Q: The target is the ferrous iron transporter FeoA-like domain-containing protein from a Gemmatimonadota bacterium.

Target sequence: MTFDFILRYVEMRPIQSANHDPTATEPHLVDITLREVVELVRIDLPADQMEPLLERGLLPGCQLCPVRQSPSGDPIVMVDGTLLAIRHEVARCLCVRRPGSNGA

Starting minibinder: NREVDRVLRILQATAGEVPERRFIGMFPLLAEGATSPRERMEATRRGIRVLVRQLAFRYRQKTGIRISEELKQEATNRLVAAVQ

All structures and binding effects here are computed predictions, untested by experiment.

The first step makes the binder substitutions M26->E, F27->L and L79->F, at residues touching target L59, Y9 and F3, respectively. Does the variant bind more or less tightly than the start?

A: Far less tightly, by prediction, and no reliable pose emerges. Disturbing several hydrophobic contacts may be responsible, but no single substitution can be blamed.

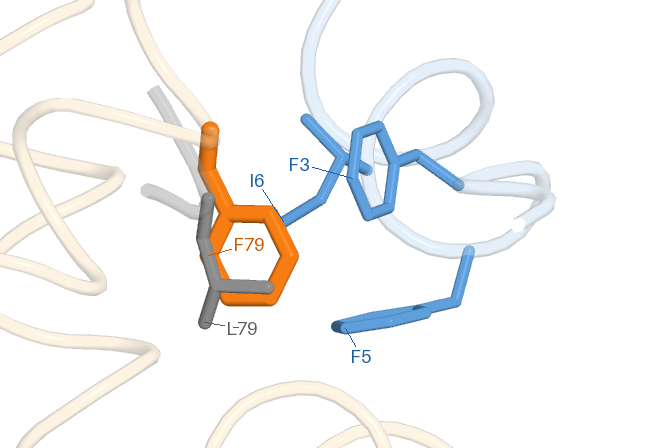
L79->F near target F3, F5 and I6, with the old side chain gray, the new one orange and target residues blue. Here and below, any dashes link polar atoms that lie close in one sampled model; the description keeps to bonds found in a majority of the models.

Q: Binder Q12 touches target T2 and F3, V50 meets target E51, L54 and E55, and Q54 hydrogen-bonds to the target's L54 backbone. Do Q12->N, V50->K and Q54->N strengthen binding?

A: No, predicted binding gets much weaker, and the binder's placement is uncertain. The shorter amides may lose reach, or lysine may fit poorly in valine's place.

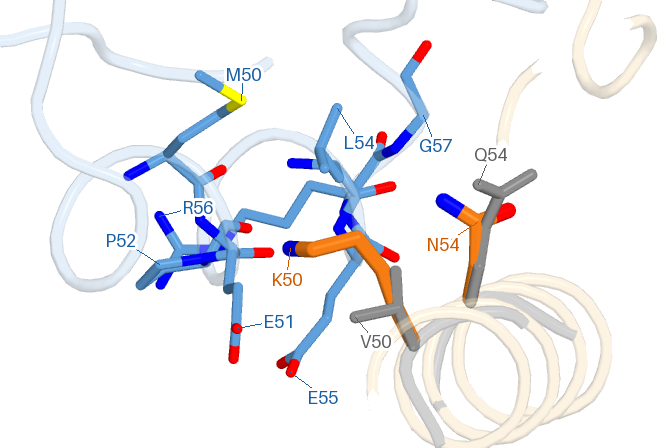
V50->K and Q54->N, overlaid on the earlier pose, near target E51, L54 and E55.

Q: Binder L30, in helix 2, rests against target L54. Is L30->Y enhancing, neutral or detrimental?

A: Strongly detrimental to predicted affinity. Tyrosine meets target A47 instead, and binder L29 loses target P60, suggesting that the ring is too large for leucine's place.

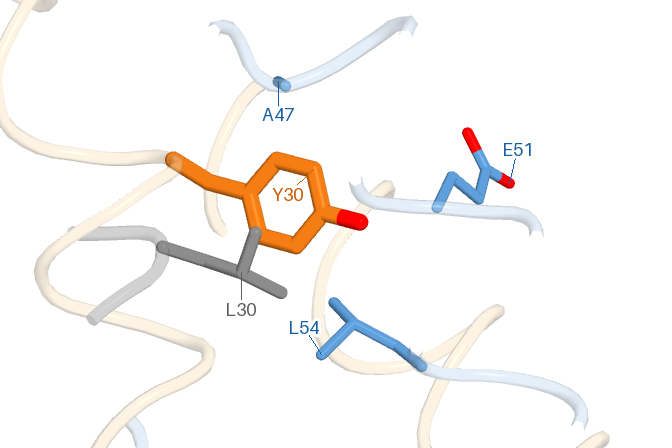
L30->Y near target A47, E51 and L54.

Q: F23->S removes a binder ring lying against target F5. Is binding tighter or looser?

A: About equal in the prediction, so the start remains the current lead. Serine touches target Y9, while binder L79 picks up target F5, which may compensate.

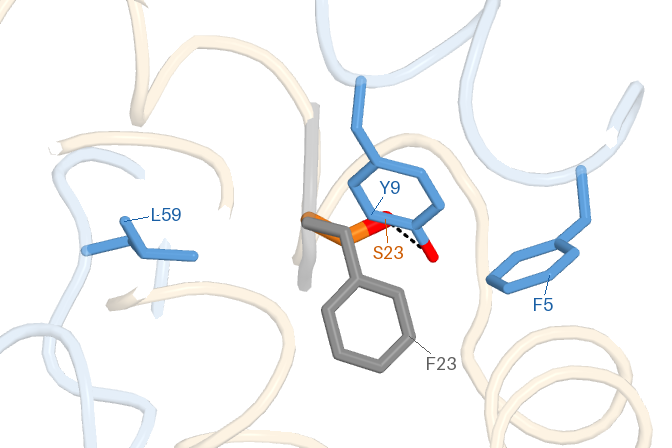
F23->S near target F5, Y9 and L59.

Q: Binder Q54, in helix 3, touches target E55 besides bonding to the target's L54 backbone. Does Q54->M strengthen binding?

A: Yes, predicted binding improves, and this becomes the current lead. Methionine lies against target L54 and E55, and binder R22 gains target L59 and C62. Nonpolar packing seems worth more here than the hydrogen bond.

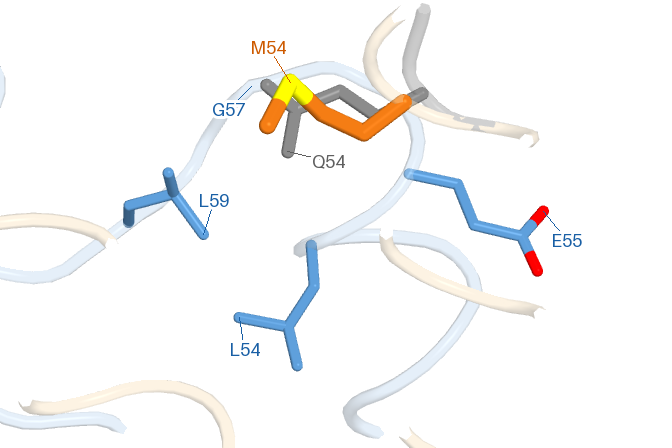
Q54->M near target L54, E55, G57 and L59.

Q: Binder F27 touches target Y9 and V10, T44 touches target V10, and R53 forms a salt bridge with target E55. How would you classify F27->Y, T44->F and R53->L together?

A: Strongly detrimental in the model. The binder shifts, with tyrosine extending to target M12, R13 and P14, phenylalanine keeping V10, and leucine meeting target E51. The lost salt bridge or the added bulk could be responsible.

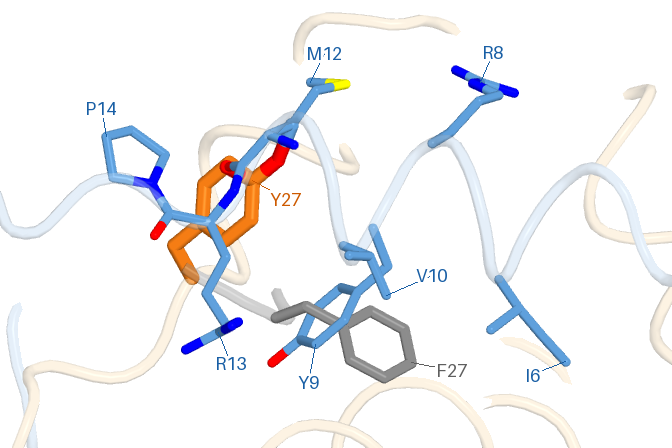
F27->Y near target Y9, M12, R13 and P14.

Q: Binder L11 grazes target F3, Q12 hydrogen-bonds to target T2, and R53 pairs with target E55. Is binding tighter or looser with L11->Y, Q12->T and R53->Y?

A: Far looser, as predicted, with no dependable pose to inspect. Removing the positive charge opposite target E55 is again a suspect, though the helix 1 substitutions may also matter.

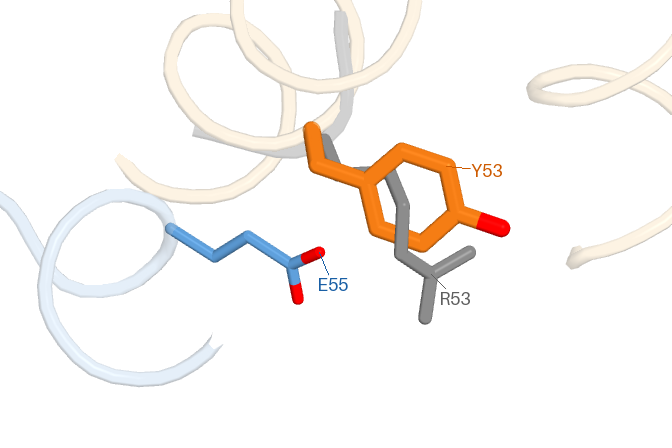
R53->Y, overlaid on the earlier pose, near target E55.

Q: Binder Q12 bonds to both the backbone and side chain of target T2. Does Q12->E strengthen binding?

A: No, predicted binding stays about the same, and the substitution is dropped. Glutamate loses the backbone bond but keeps the other and still touches target T2 and F3. Its similar shape probably suffices.

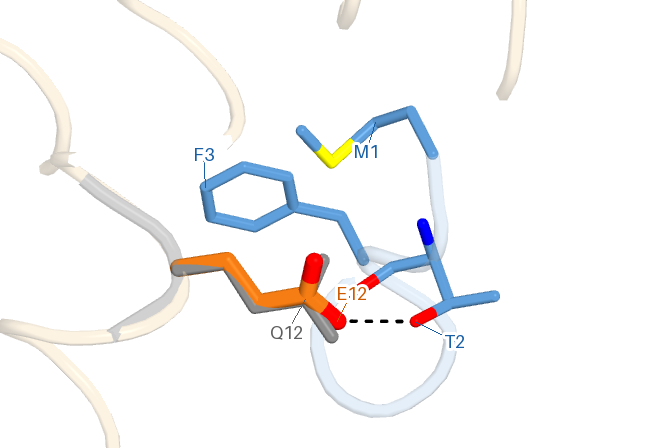
Q12->E near target M1, T2 and F3.

Q: Binder L11 brushes target F3, while R22 lies along target L59, G61 and C62 and forms a salt bridge with D80. How would you classify L11->H with R22->Y?

A: Strongly detrimental to computed affinity. The pose moves, histidine only skims target T2 and I6, and tyrosine retains just L59. Losing arginine's packing and charge pairing probably contributes.

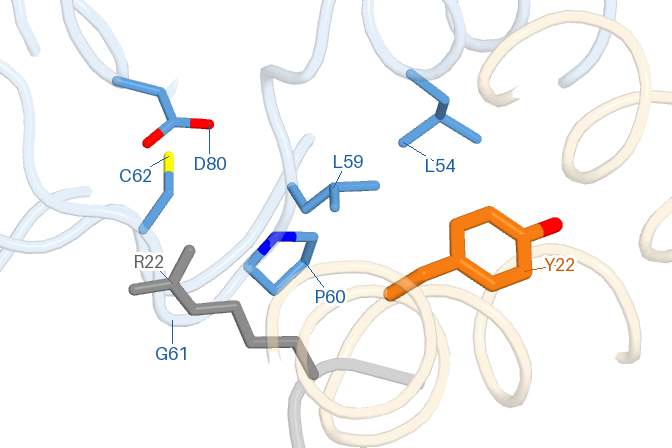
R22->Y near target L59, G61, C62 and D80.

Q: With R22->Y alone, replacing that same partner of target D80, is binding tighter or looser than in the current lead?

A: Looser, by prediction. Tyrosine keeps target L59 and C62 but loses G61 and D80, a likely cause. The milder decline suggests that L11->H adds harm in the paired variant.

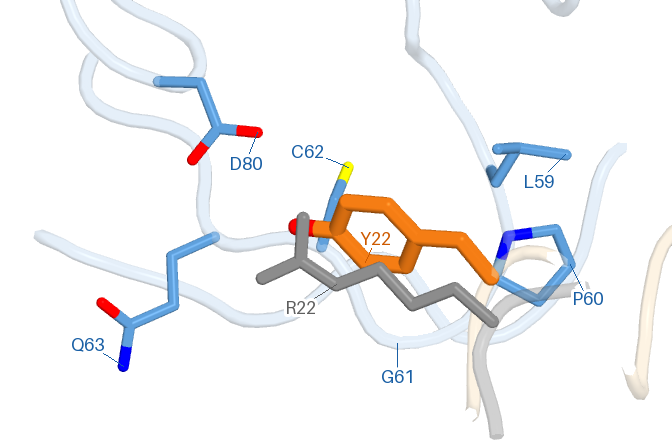
R22->Y near target L59, P60, G61, C62 and D80.

Q: Binder R21 grazes target G61, F23 touches target F5 and Y9, and L30 meets target L54. Do R21->W, F23->Y and L30->R strengthen binding?

A: No, modelled binding gets much weaker. In a shifted pose, tryptophan rests on target G61 and tyrosine on target M12, while arginine finds no stable partner. This fits a preference for leucine at position 30, without isolating it.

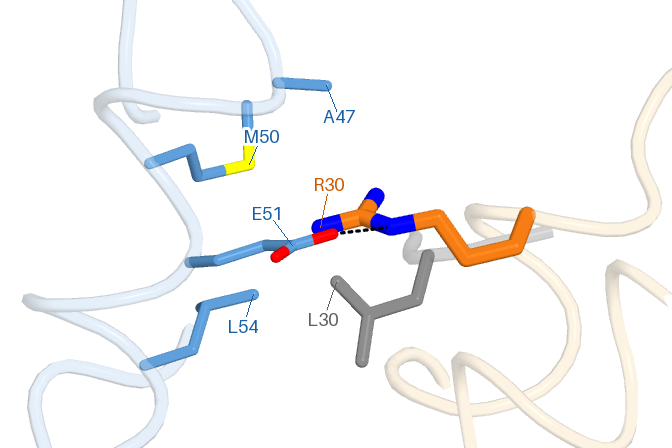
L30->R near target A47, M50, E51 and L54.

Q: Binder R9 has no lasting target contact, I24 touches target Y9, and L55 skims target F3. Are R9->L, I24->Y and L55->I together enhancing, neutral or detrimental?

A: Strongly detrimental in the prediction. Tyrosine meets target M12 instead, and neither other new residue holds a target contact. Binder Q12 also loosens from target T2, so the fit around the target's N-terminal region may suffer.

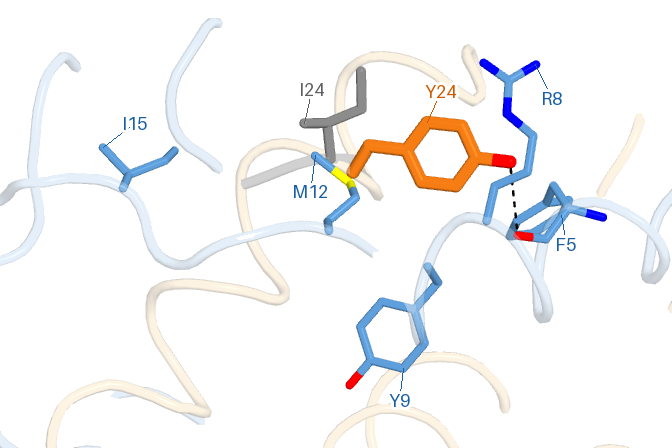
I24->Y near target F5, Y9 and M12.

Q: R22->W replaces the binder arginine contacting target L59, G61, C62 and D80. Does this variant bind more or less tightly?

A: Far less tightly, in the model. Tryptophan touches target G57 and L59, giving up the rest. A bulky, neutral ring apparently cannot follow this surface as arginine does.

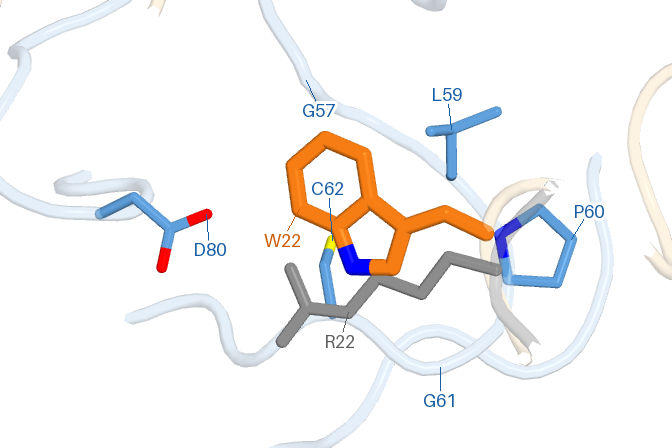
R22->W near target G57, L59, C62 and D80.

Q: Binder M54 touches target L54 and E55, and binder F57 touches target R56 and T82. Do M54->Y and F57->R strengthen binding?

A: Yes, predicted binding strengthens, and both enter the current lead. Tyrosine spans target E55, G57 and L59, while arginine stays against target R56 despite their like charges. Binder R21 also gains a salt bridge with target E39. The new contacts may outweigh the repulsion, but neither substitution earns separate credit.

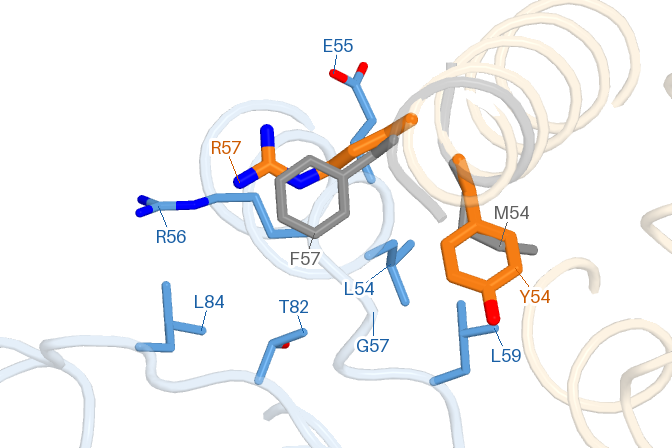
M54->Y and F57->R near target E55, R56, G57 and L59.

Q: Binder Q12 now touches target F5, while R22 contacts target L59, G61, C62 and D80. How would you classify Q12->E with R22->H?

A: Neutral for predicted affinity, so the current lead stands. Glutamate keeps target F5 but sits near the like-charged target D4. Histidine retains target L59, G61 and C62 and bonds to the P60 backbone, while binder R58 takes over target D80. That preserved packing and replacement salt bridge may explain why this ring is tolerated.

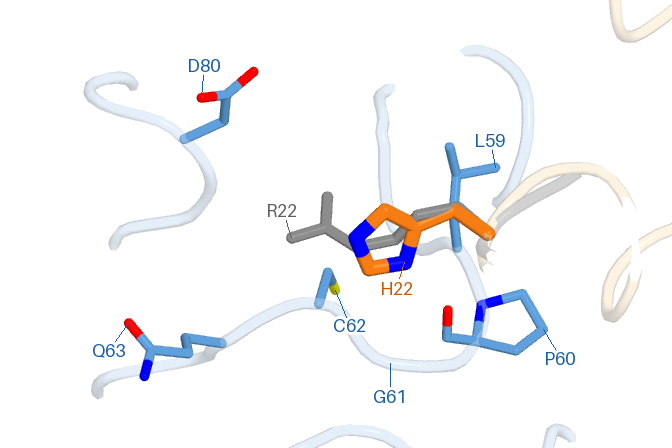
R22->H near target L59, P60, G61, C62 and D80.

Q: Binder P28 rests on target P14, E32 has no consistent target contact, and Q61 brushes target T82. Is binding tighter or looser with P28->E, E32->S and Q61->K?

A: Tighter, by prediction, and all three join the current lead. Lysine lies against target T82 and hydrogen-bonds to it, glutamate grazes target Y9, and serine has no steady partner. The new bond may help, though the contributions cannot be separated.

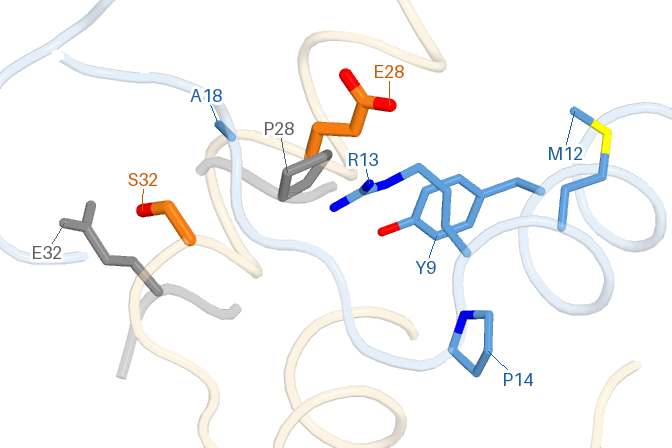
P28->E and E32->S near target Y9, R13 and P14.

Q: Binder Q12 now bonds to target T2 and touches F3, while binder L29 meets target I43 and M50. Do Q12->M and L29->F strengthen binding?

A: No, expected binding stays about the same, and neither is kept. Methionine touches target M1 and F3, and phenylalanine adds target V41, R42 and P60. Losses, including the T2 hydrogen bond, may cancel the extra packing.

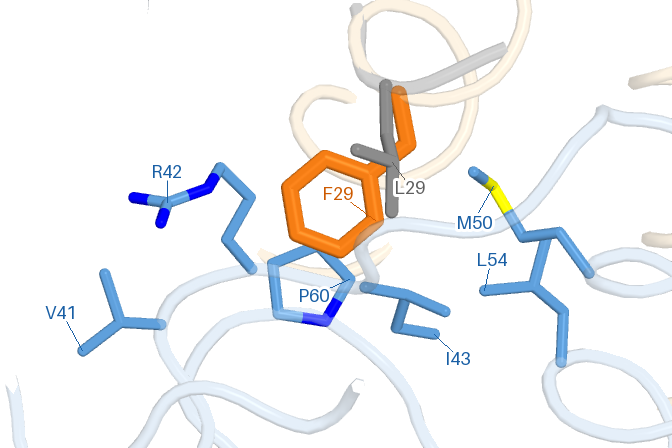
L29->F near target V41, R42, I43, M50 and P60.

Q: Which design is best overall?

A: The current lead, carrying P28->E, E32->S, Q54->Y (by way of methionine), F57->R and Q61->K. It is predicted to bind far better than the start, with a confidently modelled interface.

Final sequence: NREVDRVLRILQATAGEVPERRFIGMFELLASGATSPRERMEATRRGIRVLVRYLARRYRKKTGIRISEELKQEATNRLVAAVQ

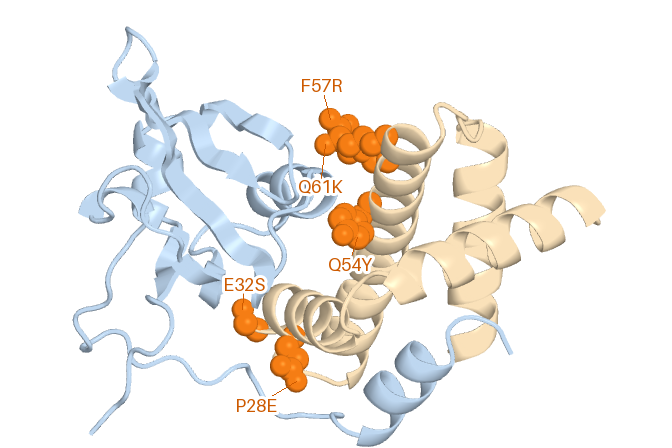
The final complex, with the target pale blue, the binder pale orange and side chains that differ from the start as orange spheres.

Q: What does this target want from a binder?

A: The predictions favor hydrophobic cover for two patches. Binder F27, I48, L51, L79 and V83 cover the target's stretch from F3 to V10, while binder M26, L29 and L30 meet target I43, M50, L54 and L59. Leucine fares best of the residues tried at position 30. At binder position 54, methionine beats glutamine, and tyrosine paired with R57 does better still.

Around these patches, the favored design sets binder R46, R49 and R53 against target E51 and E55, and binder K61 against target T82. Position 22 seems to need a side chain that fits along target L59, G61 and C62, with an arginine there or nearby pairing with D80. Binder positions 12 and 23 tolerate some variation.

The predictions argue against tyrosine or tryptophan at 22 and tyrosine at 30. Removing binder R53 or adding charge at 26, 30 or 50 also looks risky, though that evidence comes only from combined substitutions. Extra contacts alone do not ensure better predicted binding.